# Antibody Fv variants against a VOC domain-containing protein

The target is a VOC domain-containing protein: MSPDQPQHPHQPQHQPPHPHQPQHPSTPPGGAVRLDHTVVHATDRQVSAEFLAEVLGLAVGAPFGPFLPVDLGNGVTLDFHRQRDEPIQSQHYAFLVPEDAFDVVIGRLESLRVTYYANPDHTGPGRVNHLFGGRGAYFADPDGHNMEIITRTYARP

The starting Fv, numbered sequentially along each chain: VH: EVQLVQSGAEVKKPGESLKISCKGSGYDSTHAKIGWVRQMPGKGLEWMGIINPQYSLKRYSPSFQGQVTISADKSITTAYLQWSSLKASDTAMYYCARKDIKENDYFDHWGQGTLVTVSS VL: DIVMTQTPLSSPVTLGQPASISCRSSQSLDDGDGYNELYWLQQRPGQPPRLLIYEATNRLSGVPDRFSGSGAGTDFTLKISRVEAEDVGVYYCMQDYQYPITFGGGTKVEIK

Co-folded model of the target and the binder:
Amino acid sequence: MSPDQPQHPHQPQHQPPHPHQPQHPSTPPGGAVRLDHTVVHATDRQVSAEFLAEVLGLAVGAPFGPFLPVDLGNGVTLDFHRQRDEPIQSQHYAFLVPEDAFDVVIGRLESLRVTYYANPDHTGPGRVNHLFGGRGAYFADPDGHNMEIITRTYARP
Amino acid sequence: EVQLVQSGAEVKKPGESLKISCKGSGYDSTHAKIGWVRQMPGKGLEWMGIINPQYSLKRYSPSFQGQVTISADKSITTAYLQWSSLKASDTAMYYCARKDIKENDYFDHWGQGTLVTVSS
Amino acid sequence: DIVMTQTPLSSPVTLGQPASISCRSSQSLDDGDGYNELYWLQQRPGQPPRLLIYEATNRLSGVPDRFSGSGAGTDFTLKISRVEAEDVGVYYCMQDYQYPITFGGGTKVEIK
């Protein structure tokens, strides 16, 4: 069983006009398509951005139109968007963190009094998993998004 | 019915500590943020900072960073504003305000204010 | 920091006559979805602030319909169509587009 498959294979298609790619793309010919940014829906974008930035040791950027950005440091941006009139549908976001950062992130979750779990269904409270030769943990963000930290990319067939 | 009830007026001397409170009722404390606003005598409103009591995450206005401590006890739905060493320039009216982060994300309820007077 | 500039500083008004208060922000308060993070507060003498208008144009429940908000972007207006004695006080605009939250300097409405 692949323990961390997303529960929601489709993202909402609410995005601003296509962001411009760099004039000289950093991806070599024949290289992989890379995620540039994605939207995280929130009832309060400041709360959700500050929460995740605190947990992951990142910073909340200045607003960009309807988005409050958090840069992951690898060129990917999370754009926190306030969703006003509809319930937030839980989405899954997984973050690859260095092995030496994992315990720091766990410590921040504990300081915020946020329960973390070994499993994606939020069983195994206060525990981590050791899947795929690394460590992993799940936690809920303020709107019930299923967040995950892992130290090693999953082995996929 | 949402209510914010602040602690009573305080008369203090410079150098003394003080902790004032804002007790909320009629709402789910996990769905709210509490902001603090200063009004100096005869002056306008100044935002001091805000706390999310669910996570104890707080943000201060740059003018107040390091000058006060904002805290909360979610078990009794109470936010606090605290000075370790009061100055005469801290003489002001202090208001708390609640923002509901699940329904209406704006400051719709305000406390009655706490007058703090600091004089030698 | 977003600077909020209110005019006039004082607005003496004859009972039953209109009042108009302007608020300008140093940058757009439009959140990109057409919502402006601009709020109007009323502070009656000796009382705490009270929210009147949220997101530039929406009256909070229980606020009389003589109060109306308009504007977008950087220019906003609060109007009182017919000033009543209970409307005496100081009115503030406030932005909640980005931290730090900032207020206008206030406009005193008084009966002349």

All structures and outcomes here are computed predictions, untested by experiment.

## VH D105->N and VL D33->E

In the starting design, the first template, VH D105 lies against target R82 and the like-charged D44, while VL D33 hydrogen-bonds to target H81. The variant is predicted to bind far better and becomes the template. N105 now hydrogen-bonds to D44, probably replacing repulsion with attraction. The longer E33 keeps its bond and also reaches target P66, so either mutation may contribute.

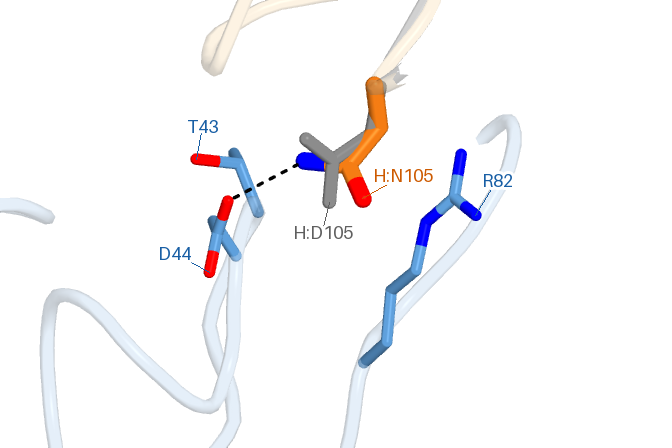
VH D105->N beside target T43, D44 and R82, with the old side chain gray, the new one orange and target residues blue. Here and below, any dashes link polar atoms that lie close in one sampled model; some don't hold up in repeat predictions, and the text doesn't count them.

## VH K33->R and VL Q98->V

VH K33 forms a salt bridge with target D44 and touches V47; VL Q98 rests on target P63. The pair is predicted to be severely damaging. The complex cannot be modelled confidently, leaving no contacts to explain why.

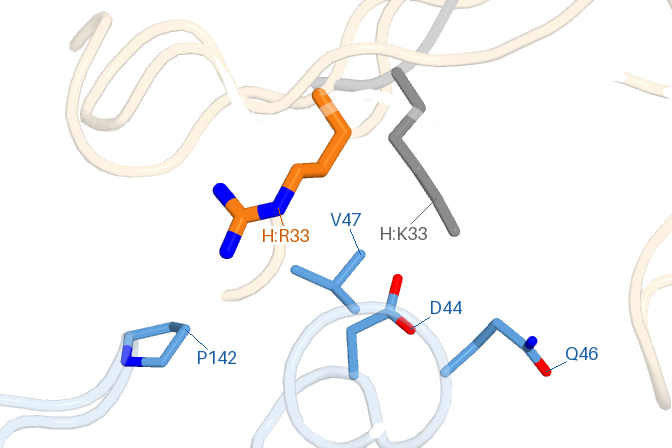
VH K33->R with target D44, Q46, V47 and P142.

## VH N52->S, VH N105->S and VL Y99->F

VH N52 grazes target V47, VH N105 bonds to target D44, and VL Y99 lies against target Q46. This variant is predicted to bind worse. All three new residues make only faint contact. Serine may be too short to keep the D44 bond, though the loosened Q46 contact could also matter.

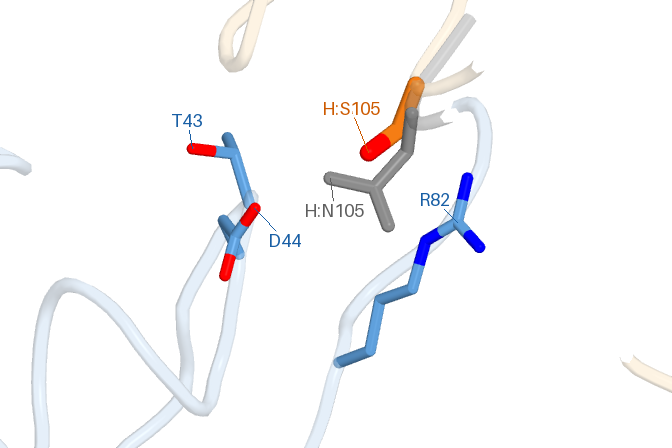
VH N105->S with target T43, D44 and R82.

## VL E37->P and VL Y97->H

VL E37 pairs with target R84, while VL Y97 touches target P63 and bonds to the G65 backbone. Together the mutations are computed to be highly unfavorable. P37 has no stable target contact, and H97 keeps P63 but loses the hydrogen bond. Proline may also distort CDR-L1.

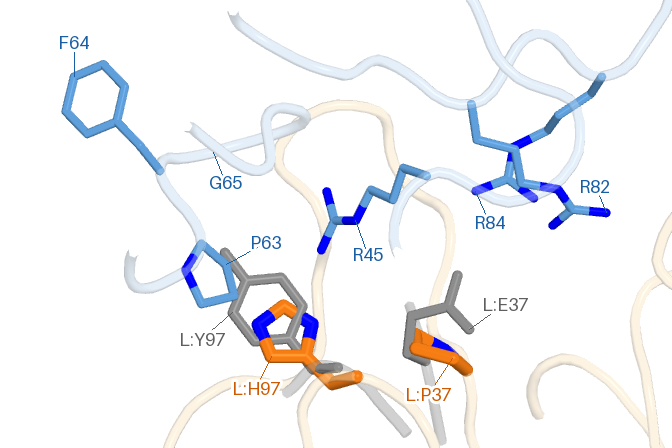
VL Y97->H and E37->P with target R45, P63, G65, R82 and R84.

## VH Q54->A, VH Y55->F and VL Y35->E

VH Q54 brushes target L112, VH Y55 nestles among target F51, L112, V114 and P142, and VL Y35 lies against target R84. Predicted binding is far worse. No reliable binding arrangement emerges, so the loss cannot be traced to any one mutation.

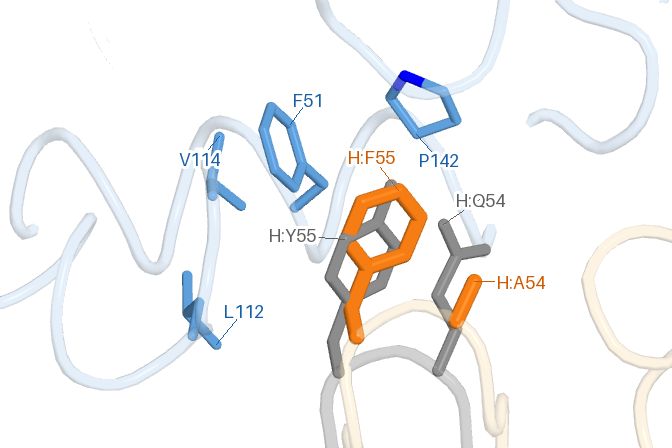
VH Y55->F and Q54->A with target F51, L112, V114 and P142.

## VH N104->E and VL E37->L

VH N104 skims target R82, and VL E37 forms a salt bridge with target R84. The combination is predicted to be advantageous, and both mutations enter the template. E104 and L37 only graze those arginines, so the contacts do not explain the gain. The salt bridge from VL 37 appears dispensable.

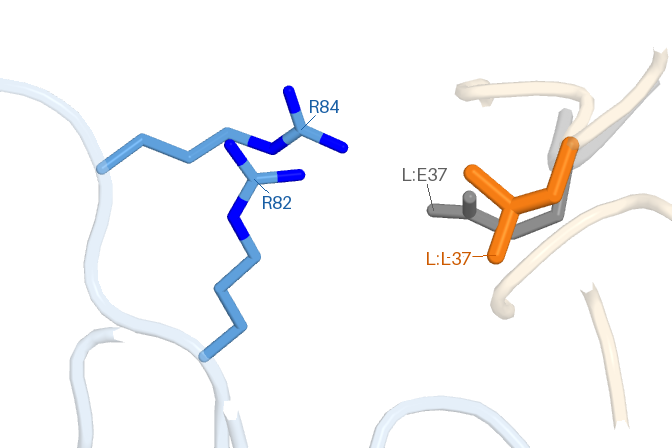
VL E37->L with target R82 and R84.

## VH N52->Y, VL G32->S and VL E55->Q

VH N52 lightly touches target V47, VL G32 borders target G65 and P66, and VL E55 pairs with target R82 and R84. The mutations are predicted to be tolerated, without gain, and the template stays. Y52 settles against V47 and S32 against G65. Q55 loses the salt bridges, but VH E104 takes up both arginines, which may compensate.

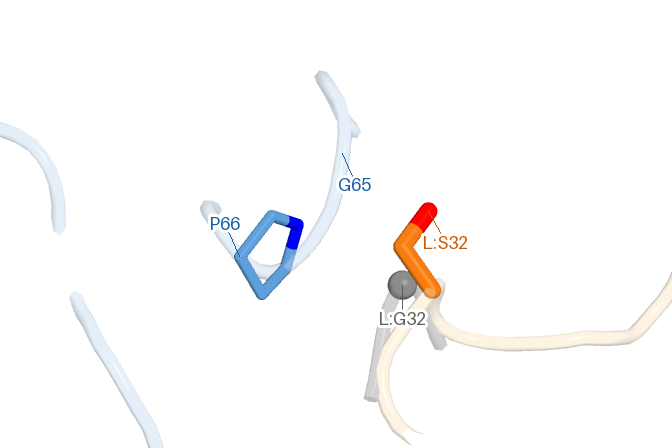
VL G32->S with target G65 and P66.

## VH N52->M, VH K102->T and VL Y35->D

VH N52 grazes target V47, VH K102 bonds to the backbone of target P142, and VL Y35 rests on target R84. This set is computed to be unfavorable. M52 meets V47 and D35 pairs with R84, but T102 loses its bond, and VH K99 and I101 lose theirs to target D44 and T43. A loosened CDR-H3 may outweigh the new contacts.

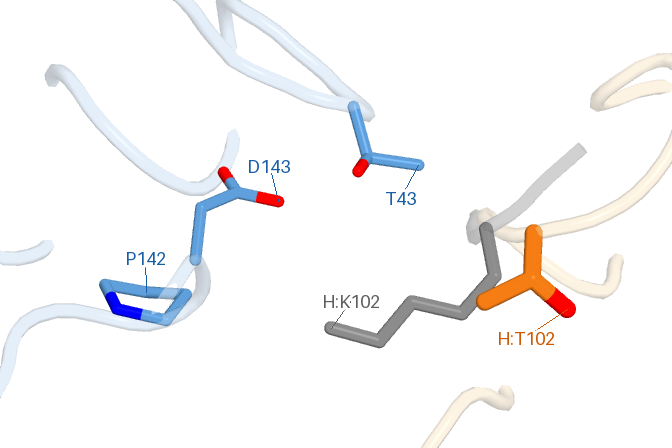
VH K102->T with target T43, P142 and D143.

## VH I101->R and VL D31->L

VH I101 lies against target D44 and V47, its backbone bonded to T43, and VL D31 pairs with target R84. The variant is predicted to bind far worse. Its placement on the target is uncertain; losing either the nonpolar contact or the salt bridge is a plausible cause.

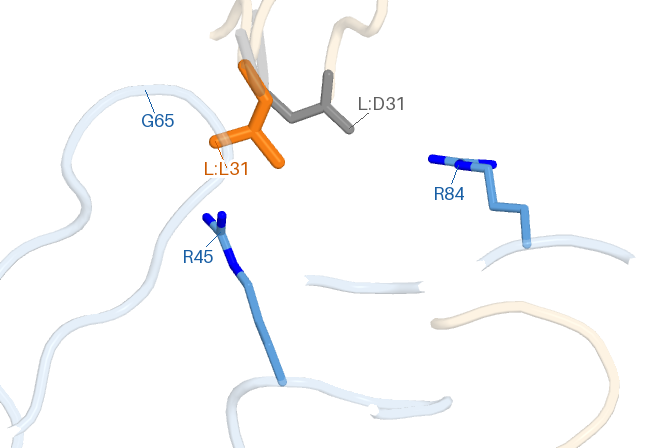
VL D31->L, overlaid on the template's pose, with target R45, G65 and R84.

## VH H31->D, VH K33->N and VH E104->N

VH H31 has no lasting target contact, VH K33 pairs with target D44 and touches V47, and VH E104 skims target R82. The result is computed to be favorable, and all three mutations are carried forward. VH D31 stays clear of the target and N33 gives up the salt bridge. The restored N104 bonds through its backbone to R82, while VH N105 gains bonds to R82 and the backbone of target T43. Better seating of CDR-H3 may explain the gain.

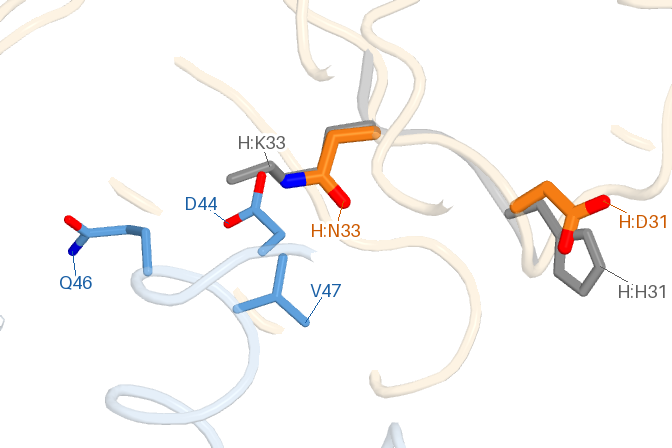
VH K33->N and H31->D with target D44, Q46 and V47.

## VL L29->V and VL L37->Q

VL L29 makes no stable target contact, and VL L37 just reaches target R84. Predicted binding is essentially unchanged, so the template is kept. V29 and Q37 are as peripheral as their predecessors, suggesting that VL 37 need not be hydrophobic.

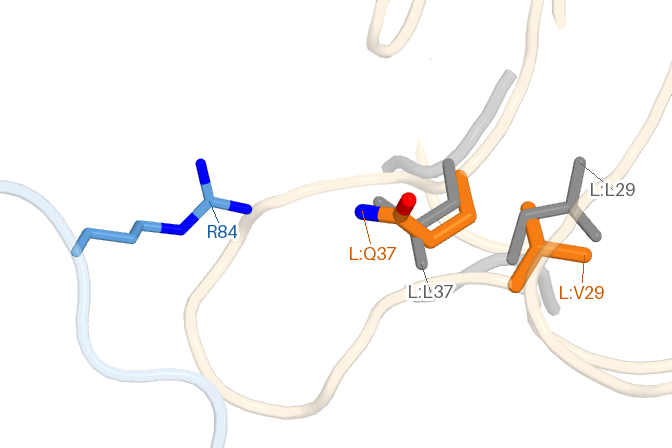
VL L37->Q and L29->V with target R84.

## VH N104->D, VL G32->L and VL Y35->S

The backbone of VH N104 bonds to target R82, VL G32 borders target G65 and P66, and VL Y35 lies against target R84. These mutations are predicted to be strongly damaging. L32 meets G65 and S35 bonds to R84, but D104 loses its bond, and VH N105 loses its bonds to target T43 and R82. The weakened network or the missing aromatic ring could be responsible.

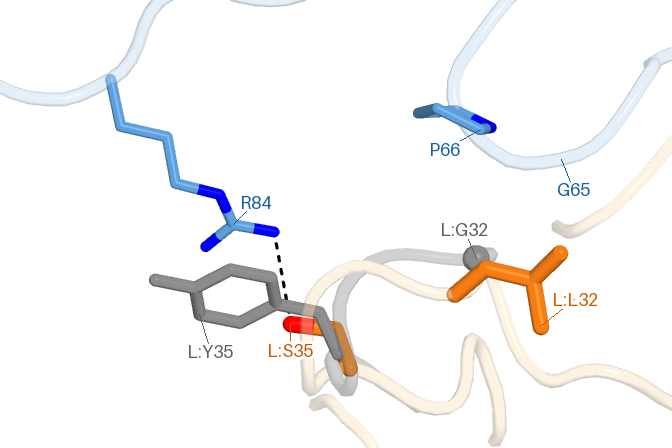
VL G32->L and Y35->S with target G65, P66 and R84.

## VL Y35->F and VL Y99->R

VL Y35 rests on target R84, and VL Y99 on target Q46. The pair is computed to be neutral and is not adopted. F35 and R99 keep the same partners, suggesting that VL 35 can spare its hydroxyl and that a long side chain can replace the ring at VL 99.

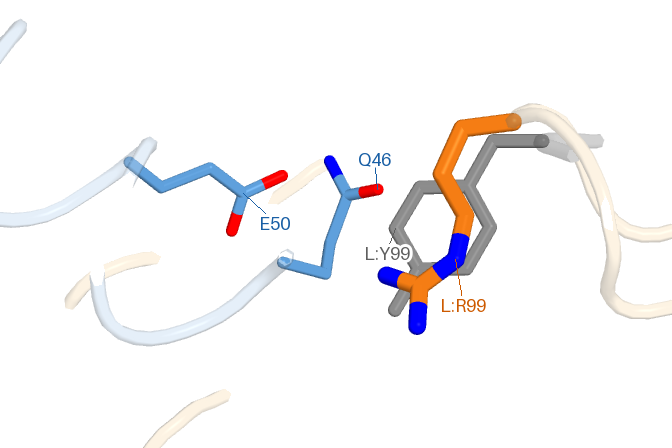
VL Y99->R with target Q46 and E50.

## VH I101->E and VL D31->N

VH I101 contacts target T43, D44 and V47, while VL D31 forms a salt bridge with target R84. The variant is predicted to bind much worse. E101 leaves V47 and puts a negative charge beside D44, and N31 only brushes R84. Repulsion and the lost salt bridge probably both contribute.

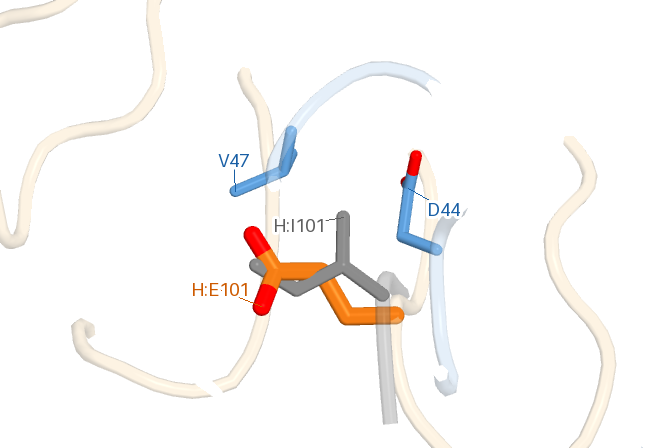
VH I101->E with target D44 and V47.

## VH N33->K, VH N104->D and VL Y97->W

VH N33 grazes target V47, VH N104 bonds to target R82, and VL Y97 sits on target P63. The combination is computed to be very unfavorable. K33 regains its salt bridge with target D44, but W97 shifts to target R45 and G65, and neither D104 nor VH N105 bonds to R82. Both D104 variants lose these bonds, which casts suspicion on that mutation without isolating it.

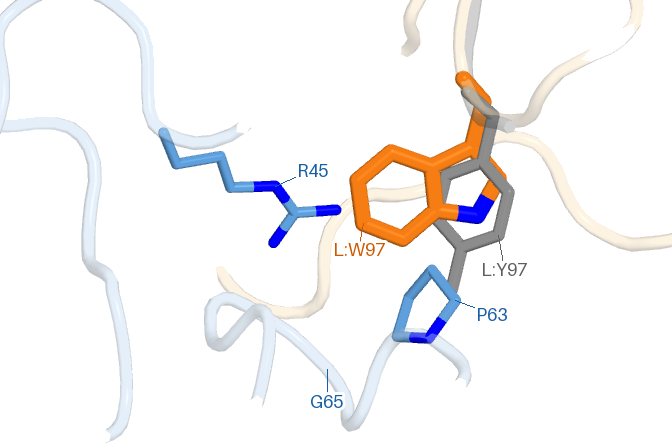
VL Y97->W with target R45, P63 and G65.

## VH K102->L and VL Q98->W

VH K102 skims target T43, and VL Q98 rests on target P63. The pair is predicted to be damaging. L102 remains marginal, while W98 spreads over target G61, A62, P63 and L68. VH N105 loses its bonds to target T43 and R82, which may cost more than the added surface returns.

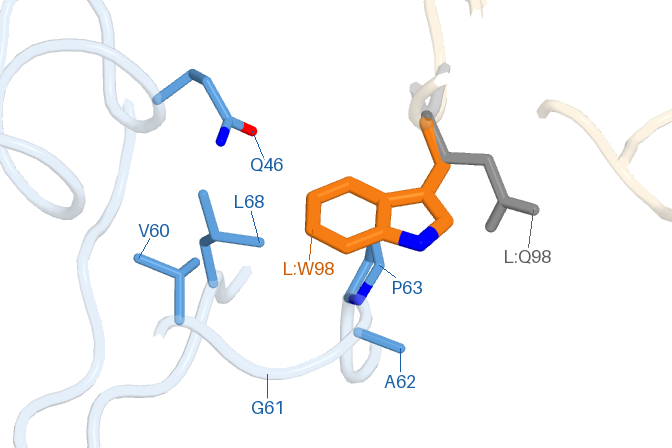
VL Q98->W with target G61, A62, P63 and L68.

## The resulting design and the target's preferences

The best design carries VH H31->D, K33->N and D105->N with VL D33->E and E37->L, and is predicted to bind far better than the start: VH: EVQLVQSGAEVKKPGESLKISCKGSGYDSTDANIGWVRQMPGKGLEWMGIINPQYSLKRYSPSFQGQVTISADKSITTAYLQWSSLKASDTAMYYCARKDIKENNYFDHWGQGTLVTVSS VL: DIVMTQTPLSSPVTLGQPASISCRSSQSLDDGEGYNLLYWLQQRPGQPPRLLIYEATNRLSGVPDRFSGSGAGTDFTLKISRVEAEDVGVYYCMQDYQYPITFGGGTKVEIK

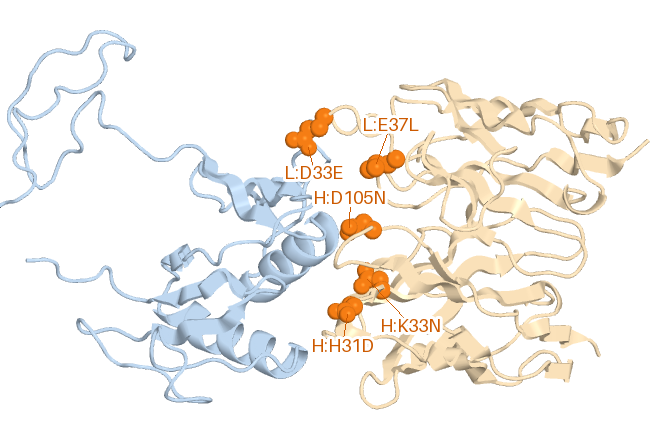
The final complex, with the target pale blue, the binder pale orange and side chains that differ from the start as orange spheres.

Every variant combines mutations, so preferences at single positions are inferred. Around target T43, D44 and R82, the predictions favor a hydrogen-bonded CDR-H3, with a neutral amide at VH 105, asparagine at VH 104 and a nonpolar VH I101 against target V47. Aromatic VH Y55 and aliphatic VH L57 cover the hydrophobic patch around target F51 and L112, while basic VH R59 and K99 pair with target E50 and D44.

In VL, the predictions favor acidic D31 and an aromatic ring at position 35 beside target R84, E33 reaching target H81 and P66, and Y97 and Q98 on target P63. VL E55 pairs with target R82 and R84, although another nearby acid may substitute. VL 37 accepts leucine or glutamine.

The predictions disfavor variants with a charge at VH 101, aspartate at VH 104 or 105, proline at VL 37, or a nonaromatic polar residue at VL 35. They also disfavor added bulk when it comes with lost CDR-H3 hydrogen bonds.